# Mutating a minibinder against a peptide maturation system acyl carrier-related protein

The target is a peptide maturation system acyl carrier-related protein from Eubacteriales.

Target sequence: MMQYKEQIMVDEIRRIMSEITGRDFSNINENISLFSSAIGTKARDILCLFLEIEKRYGVIIGAEKINNPNFFTLKSIAIEVENEKLFNLK

Starting binder: QRQSRIERLKAAFERIFMLIIAFLYRFLRTIKKTKKKSEEKEDKIFQYVNKLDKFKNEFSKDNDEDDVFEIAKKLRKYAKKLFLIIN

A model of the two together, with the target as the first chain:
């Protein structure tokens, strides 16, 4: 079950991806891989997203998450960002 | 036997693709944090990322098994080259 904060973060990531790519992410299925042909996200777009996430939220995406192919959905990224924000609060 | 050869090749490609992303992300973060005059190095990392995206574009085409194998082999060689260049 996705938390309310995580759903808000999904929508934030949609906005960031739209800014990076110039494409509308408002209706992209949050459970489908961003690298799928239906969405067509480039590696460049993903790197820009991770840098922007660090800039906006002070959160670093760990290499172990990036090495998991199942990580590259709006939902999985949003959950990780919210988890890292919570950890940083002490 | 549980998985066709082409499916195993596609899985291998995907793993190497993600490893390269993680590798390049680490160095891009380092460049942005530690050097004020790092535009040249940052531009080079994005050139490597653009080439990685070209491999993905070729892999996304309607390829037969031999083409899939050759593209995955080229990506593996590219990964080894990047590790040597950056380290």
């Amino acid at each position: 079950m996705m938390q309310y904060k995580e759903q808000i973060m999904v929508d934030e990531i949609r906005r960031i991806m739209s800014e990076i790519t110039g494409r509308d992410f408002s209706n992209i299925n949050e459970n489908i891989s961003l690298f799928s042909s239906a969405i067509g996200t480039k590696a460049r777009d993903i790197l820009c997203l991770f840098l922007e996430i660090e800039k906006r939220y002070g959160v670093i995406i760990g290499a172990e998450k990036i090495n998991n192919p199942n990580f590259f959905t709006l939902k999985s990224i949003a959950i990780e960002v919210e988890n890292e924000k919570l950890f940083n609060l002490k | 036997q549980r998985q066709s050869r082409i499916e195993r090749l596609k899985a291998a490609f995907e793993r190497i693709f993600m490893l390269i992303i993680a590798f390049l992300y680490r160095f891009l973060r380092t460049i942005k944090k530690t050097k004020k005059k790092s535009e040249e190095k940052e531009d080079k990392i994005f050139q490597y990322v653009n080439k990685l995206d070209k491999f993905k574009n070729e892999f996304s085409k309607d390829n037969d098994e031999d083409d899939v194998f050759e593209i995955a082999k080229k990506l593996r060689k590219y990964a080894k080259k990047l590790f040597l260049i950056i380290n």

Nothing here is measured experimentally; all structures and binding effects are computational predictions.

## Design 1: L28Y

With L28Y, the binder is predicted to hold the target less firmly. Binder Leu28, in helix 1, rests against target Leu51, and tyrosine keeps that contact. Elsewhere the binder gains contacts with target Ala63 and Leu47, but its Ile21 loses target Ile66 and its Tyr25 loses target Leu47 and Ile61. The larger ring may disturb how the helix sits. The starting binder remains the current lead.

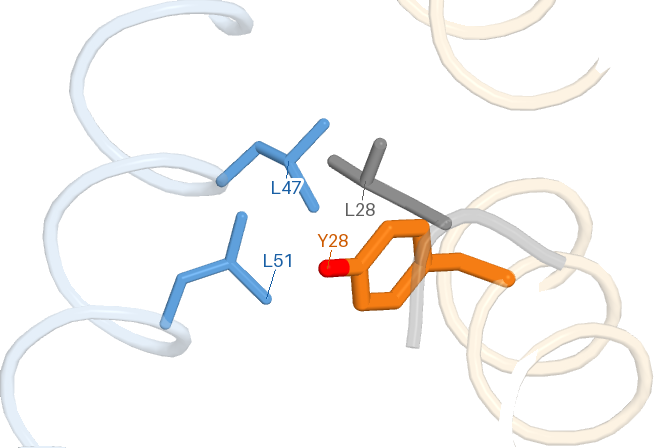
L28Y near target Leu47 and Leu51, with the old side chain gray, the new one orange and target residues blue. Dashes in these pictures mark polar contacts in a single prediction; the discussion ignores those that don't recur across predictions.

## Design 2: N50D

N50D renders the binder neither more nor less potent in predicted binding. Binder Asn50, in helix 2, only grazes target Arg44, whereas aspartate forms a salt bridge with it. Binder Phe17 meanwhile loses target Ala43. Pairing charges means partly stripping them of water, which may cancel the benefit. The mutation is not kept.

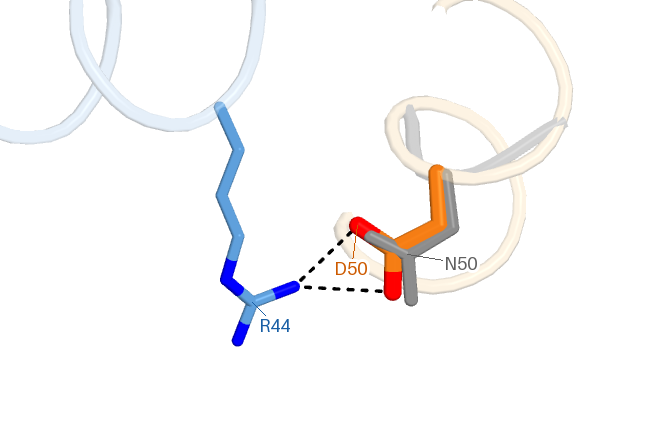
N50D beside target Arg44.

## Design 3: I21V + K32E

Predicted binding after I21V + K32E is sharply reduced. Binder Ile21 nestles against target Phe35, Ala43 and Ile66, while valine, one carbon smaller, makes only glancing contacts. Binder Lys32 lies against target Leu51, which glutamate hardly reaches. Both helix 1 mutations thin the nonpolar packing, so either could be responsible, and both are dropped.

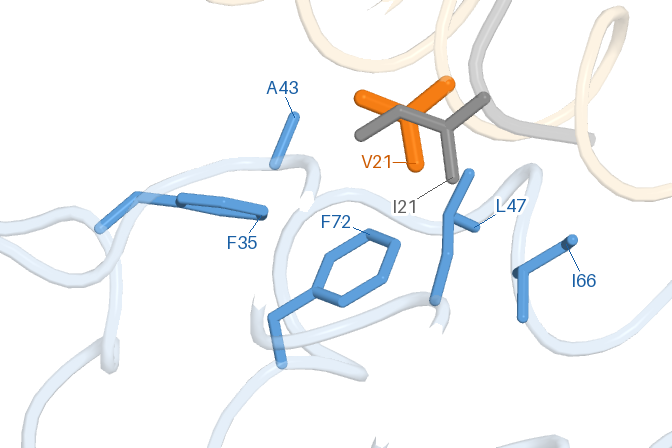
I21V among target Phe35, Ala43, Leu47, Ile66 and Phe72.

## Design 4: N57D

The computed binding call for N57D is a gain. Binder Asn57, in helix 2, has no lasting contact with the target, but aspartate forms a salt bridge with target Lys42. The two side chains are nearly the same shape, so the added charge is the likely reason. This design becomes the current lead.

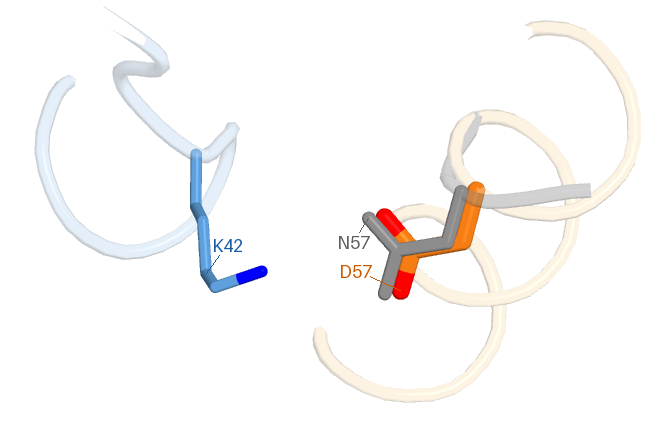
N57D beside target Lys42.

## Design 5: L52Q

The sequence containing L52Q is predicted to bind much more loosely than the current lead. Binder Leu52, in helix 2, just brushes target Ala43, and glutamine makes no stable contact. Binder Ile21 loses target Phe35, although new contacts appear with target Ala63 and Leu51. These shifts hardly explain so large a drop; perhaps leucine supports the binder's own core. Leu52 stays.

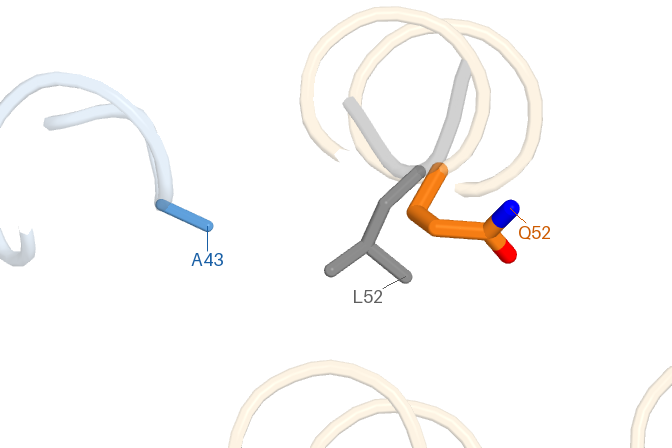
L52Q near target Ala43.

## Design 6: L28Q + R29K

With L28Q + R29K, the modelled hold on the target is far weaker. In the current lead, binder Leu28 covers target Leu47 and Leu51, while binder Arg29 pairs with target Glu54 and leans on target Ile60. The mutant cannot be placed reliably, so its contacts are unknown. Glutamine brings polarity to a greasy patch and lysine lacks arginine's broad guanidinium group, either of which could matter. Neither is kept.

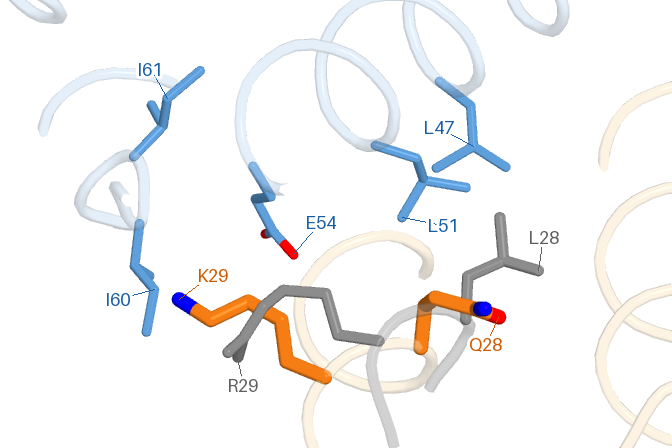
L28Q + R29K near target Leu47, Leu51, Glu54, Ile60 and Ile61.

## Design 7: L19Y

L19Y leaves the binder about as potent in predicted binding. Leucine and tyrosine alike only skim target Asn67 from helix 1. Binder Ala22 picks up target Ala63 while binder Tyr25 loses target Ile61. The position seems peripheral enough to tolerate a ring without profiting from it, and the current lead stands.

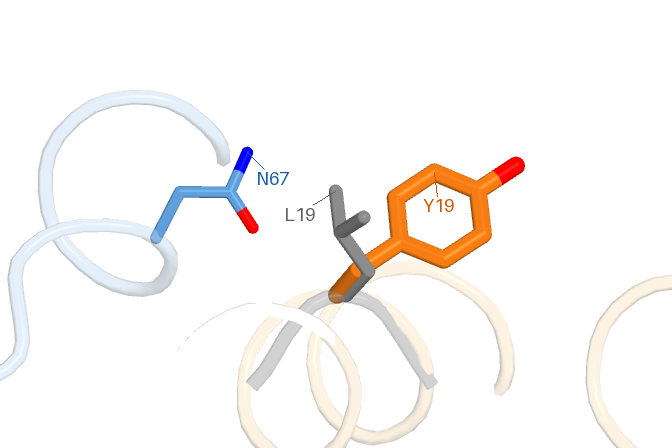
L19Y near target Asn67.

## Design 8: N50D + A72L

Predicted binding after N50D + A72L is essentially unchanged. Binder Asp50 again turns a faint contact with target Arg44 into a salt bridge, and binder Phe17 again loses target Ala43. Binder position 72, in helix 3, engages the target as neither alanine nor leucine. Binder Tyr25 gains a hydrogen bond to the backbone of target Ile61 and binder Arg26 reaches target Ala63, without evident benefit. The pair is not adopted.

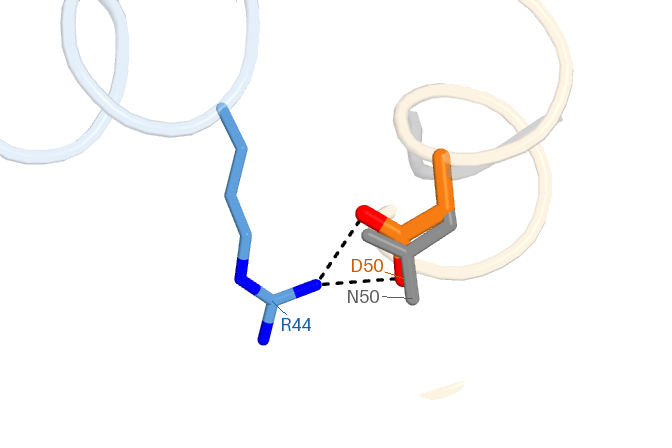
N50D next to target Arg44.

## Design 9: E14R + L28F

The computed call for E14R + L28F is a large loss. In helix 1, binder Glu14 lightly touches target Pro69, and arginine gives that up. Phenylalanine at binder position 28 retains target Leu47 and Leu51. Binder Leu52 gains target Ala43, but binder Ile21 loses target Ile66 and binder Val49 loses target Leu47. The loss of Ile66 echoes L28Y and hints at trouble with a ring, though the charge reversal could also be responsible. Both mutations are discarded.

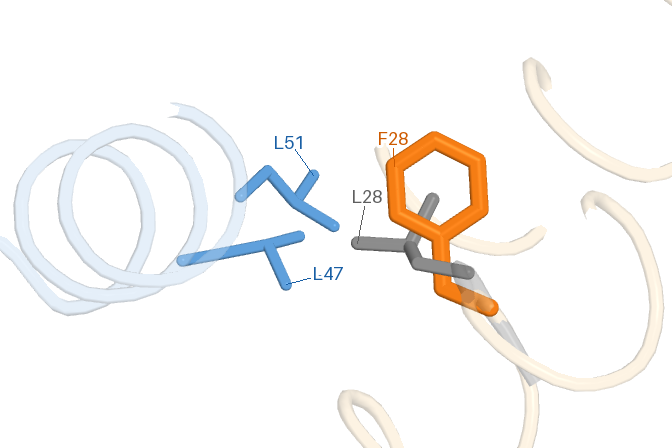
L28F against target Leu47 and Leu51.

## Design 10: M18T + K56H

The sequence containing M18T + K56H is predicted to bind more tightly. Binder Met18, in helix 1, lies against target Phe35 and Phe72. Threonine gives up Phe35 but keeps Phe72, adds target Asn67 and Pro69, and hydrogen-bonds to the Asn67 backbone. In helix 2, binder Lys56 scarcely meets target Phe35, whereas histidine packs against it. Binder Tyr25 loses target Ile61.

A small hydroxyl-bearing residue plausibly suits the exposed backbone, and a flat ring suits phenylalanine, but their contributions cannot be separated. Both join N57D in the current lead.

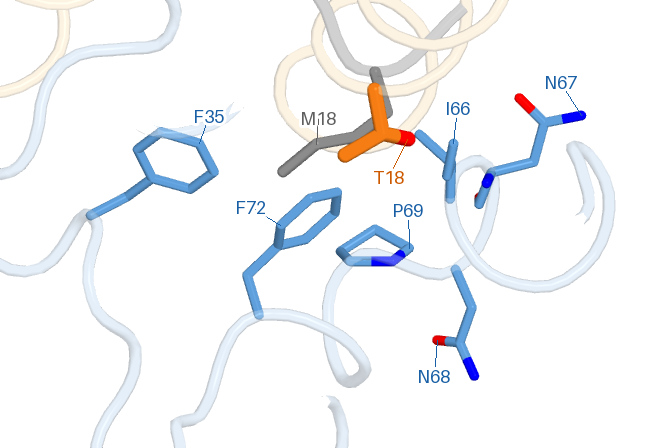
M18T among target Phe35, Ile66, Asn67, Asn68, Pro69 and Phe72.

## Design 11: V49F + D53F

With V49F + D53F, the binder is expected to hold the target far less firmly. In helix 2, binder Val49 fits against target Ala43, Arg44 and Leu47. Binder Asp53 contacts target Lys42 and Ala43 and hydrogen-bonds to the backbone of Ala43 and Arg44. No trustworthy binding arrangement emerges for the mutant. Two large rings probably crowd this spot, and phenylalanine's side chain cannot replace those hydrogen bonds. Neither is carried forward.

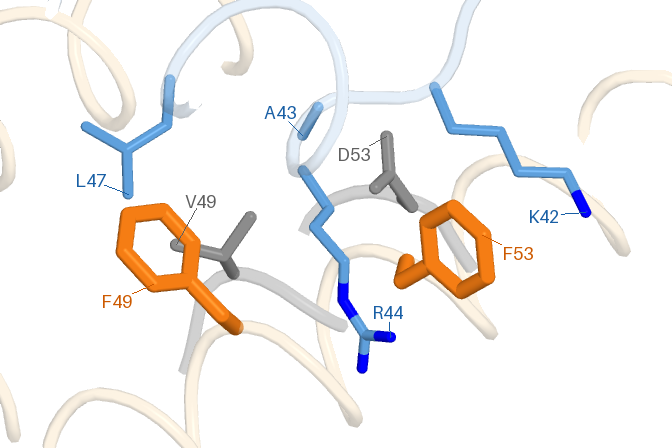
V49F + D53F near target Lys42, Ala43, Arg44 and Leu47.

## Design 12: L19N + D53S

L19N + D53S makes the binder much less potent in predicted binding. Asparagine at binder position 19 grazes target Asn67, as leucine does. Serine at binder position 53 keeps the contact with target Lys42 and the backbone hydrogen bond to Ala43, but loses the bond to Arg44 and the packing against Ala43. That makes D53S the likelier cause, though this pair cannot prove it. The current lead is unchanged.

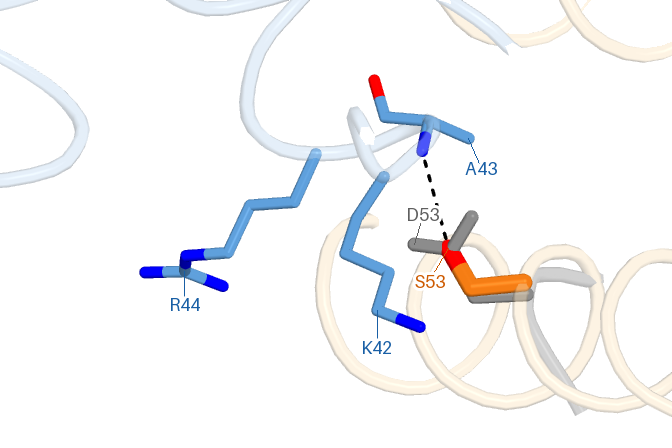
D53S near target Lys42, Ala43 and Arg44.

## Design 13: N50D

Predicted binding after N50D is about level with the current lead. Here binder Asn50 already hydrogen-bonds to target Arg44, so aspartate's salt bridge replaces one polar interaction with another, apparently of similar worth. Asn50 is retained.

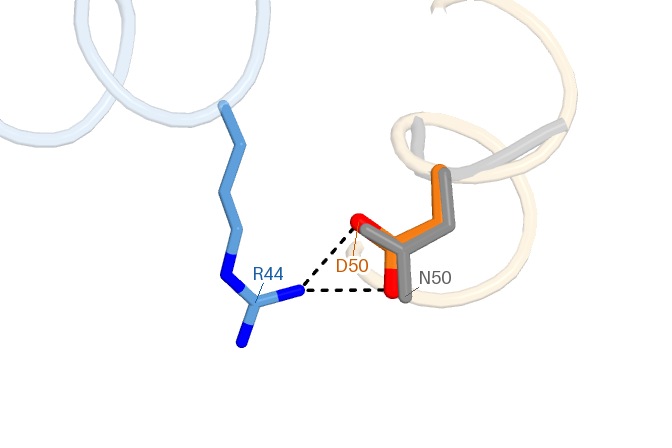
N50D facing target Arg44.

## Design 14: L28Y

The computed call for L28Y on the current lead is a loss. Binder Leu28 contacts target Leu47 and Leu51, but tyrosine keeps only Leu51, which binder Lys32 now loses. As before, the ring seems to fit this patch less well than a compact, branched side chain. Leu28 stays.

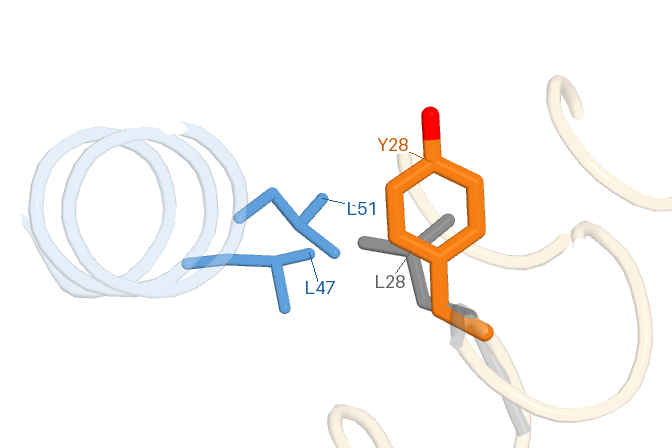
L28Y beside target Leu47 and Leu51.

## Design 15: I45V + N50D

The sequence containing I45V + N50D binds about as tightly in the prediction. Binder position 45, in helix 2, has no persistent target contact with either side chain. Binder Asp50 again exchanges a hydrogen bond with target Arg44 for a salt bridge. Trimming Ile45 appears tolerated, but neither mutation is kept.

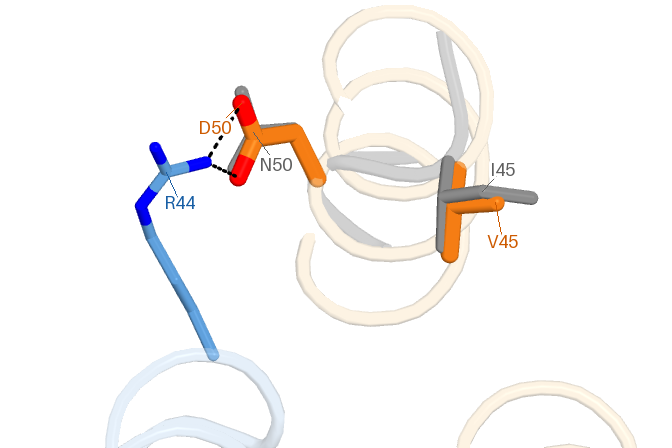
N50D alongside target Arg44.

## Design 16: D53S

With D53S alone, the predicted hold on the target is far weaker. Binder Ser53 still touches target Lys42 and bonds to the Ala43 backbone, but again loses the Arg44 backbone bond and the Ala43 packing. This mutation is therefore enough for a large drop without L19N. Aspartate's carboxylate can probably bridge neighboring backbone NH groups in a way that a short, neutral hydroxyl cannot. Asp53 stays.

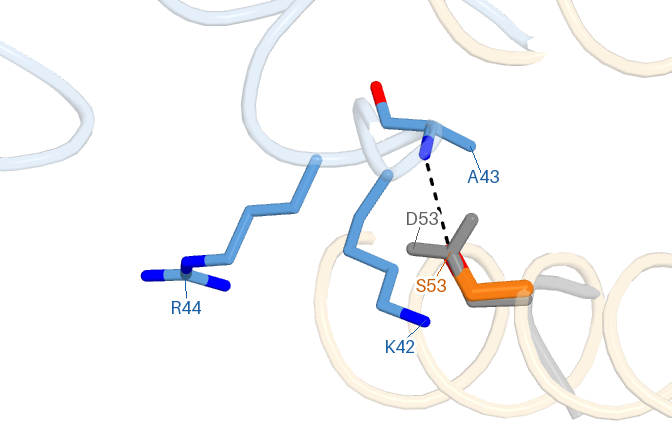
D53S beside target Lys42, Ala43 and Arg44.

## The final binder

The best design overall is design 10, carrying M18T + K56H + N57D. It is predicted to bind better than the starting binder, with a confidently modelled interface.

Final binder: QRQSRIERLKAAFERIFTLIIAFLYRFLRTIKKTKKKSEEKEDKIFQYVNKLDKFHDEFSKDNDEDDVFEIAKKLRKYAKKLFLIIN

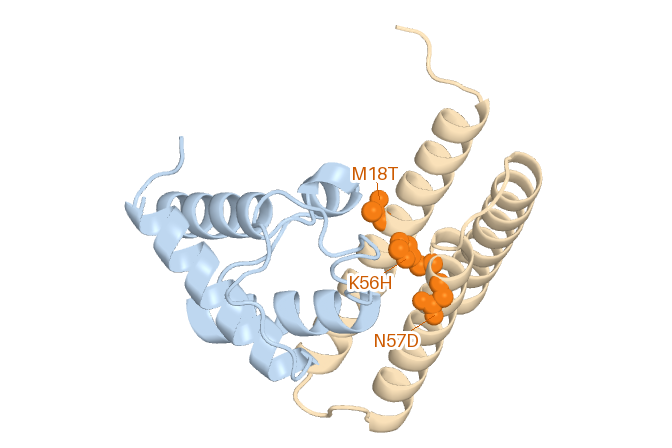
The final complex, with the target pale blue, the binder pale orange and the M18T, K56H and N57D side chains as orange spheres.

## What this target wants from a binder

The predictions favor a hydrophobic face on binder helix 1, with Phe17, Ile21, Ala22, Tyr25 and Leu28 covering the target surface around Phe35, Ala43, Leu47, Phe50, Leu51 and Ile66. At its edge, binder Arg29 and Lys33 supply positive charge for target Glu54. Binder Thr18, bonded to the target Asn67 backbone, and binder His56, against target Phe35, are favored as a pair.

On helix 2, they favor aspartate at binder position 53 for the backbone of target Ala43 and Arg44, and another at 57 for target Lys42. Binder Phe46 and Val49 add nonpolar packing, and Leu52 is worth keeping despite its slight target contact. Binder position 50 accepts asparagine or aspartate, so a new salt bridge is no guarantee of better predicted binding.

The predictions disfavor tyrosine at binder position 28, glutamine at 52 and serine at 53. Shrinking Ile21, altering Arg29 or Lys32, reversing the charge of Glu14, placing glutamine or phenylalanine at 28, and putting rings at 49 and 53 also look risky, though that evidence comes only from paired mutations.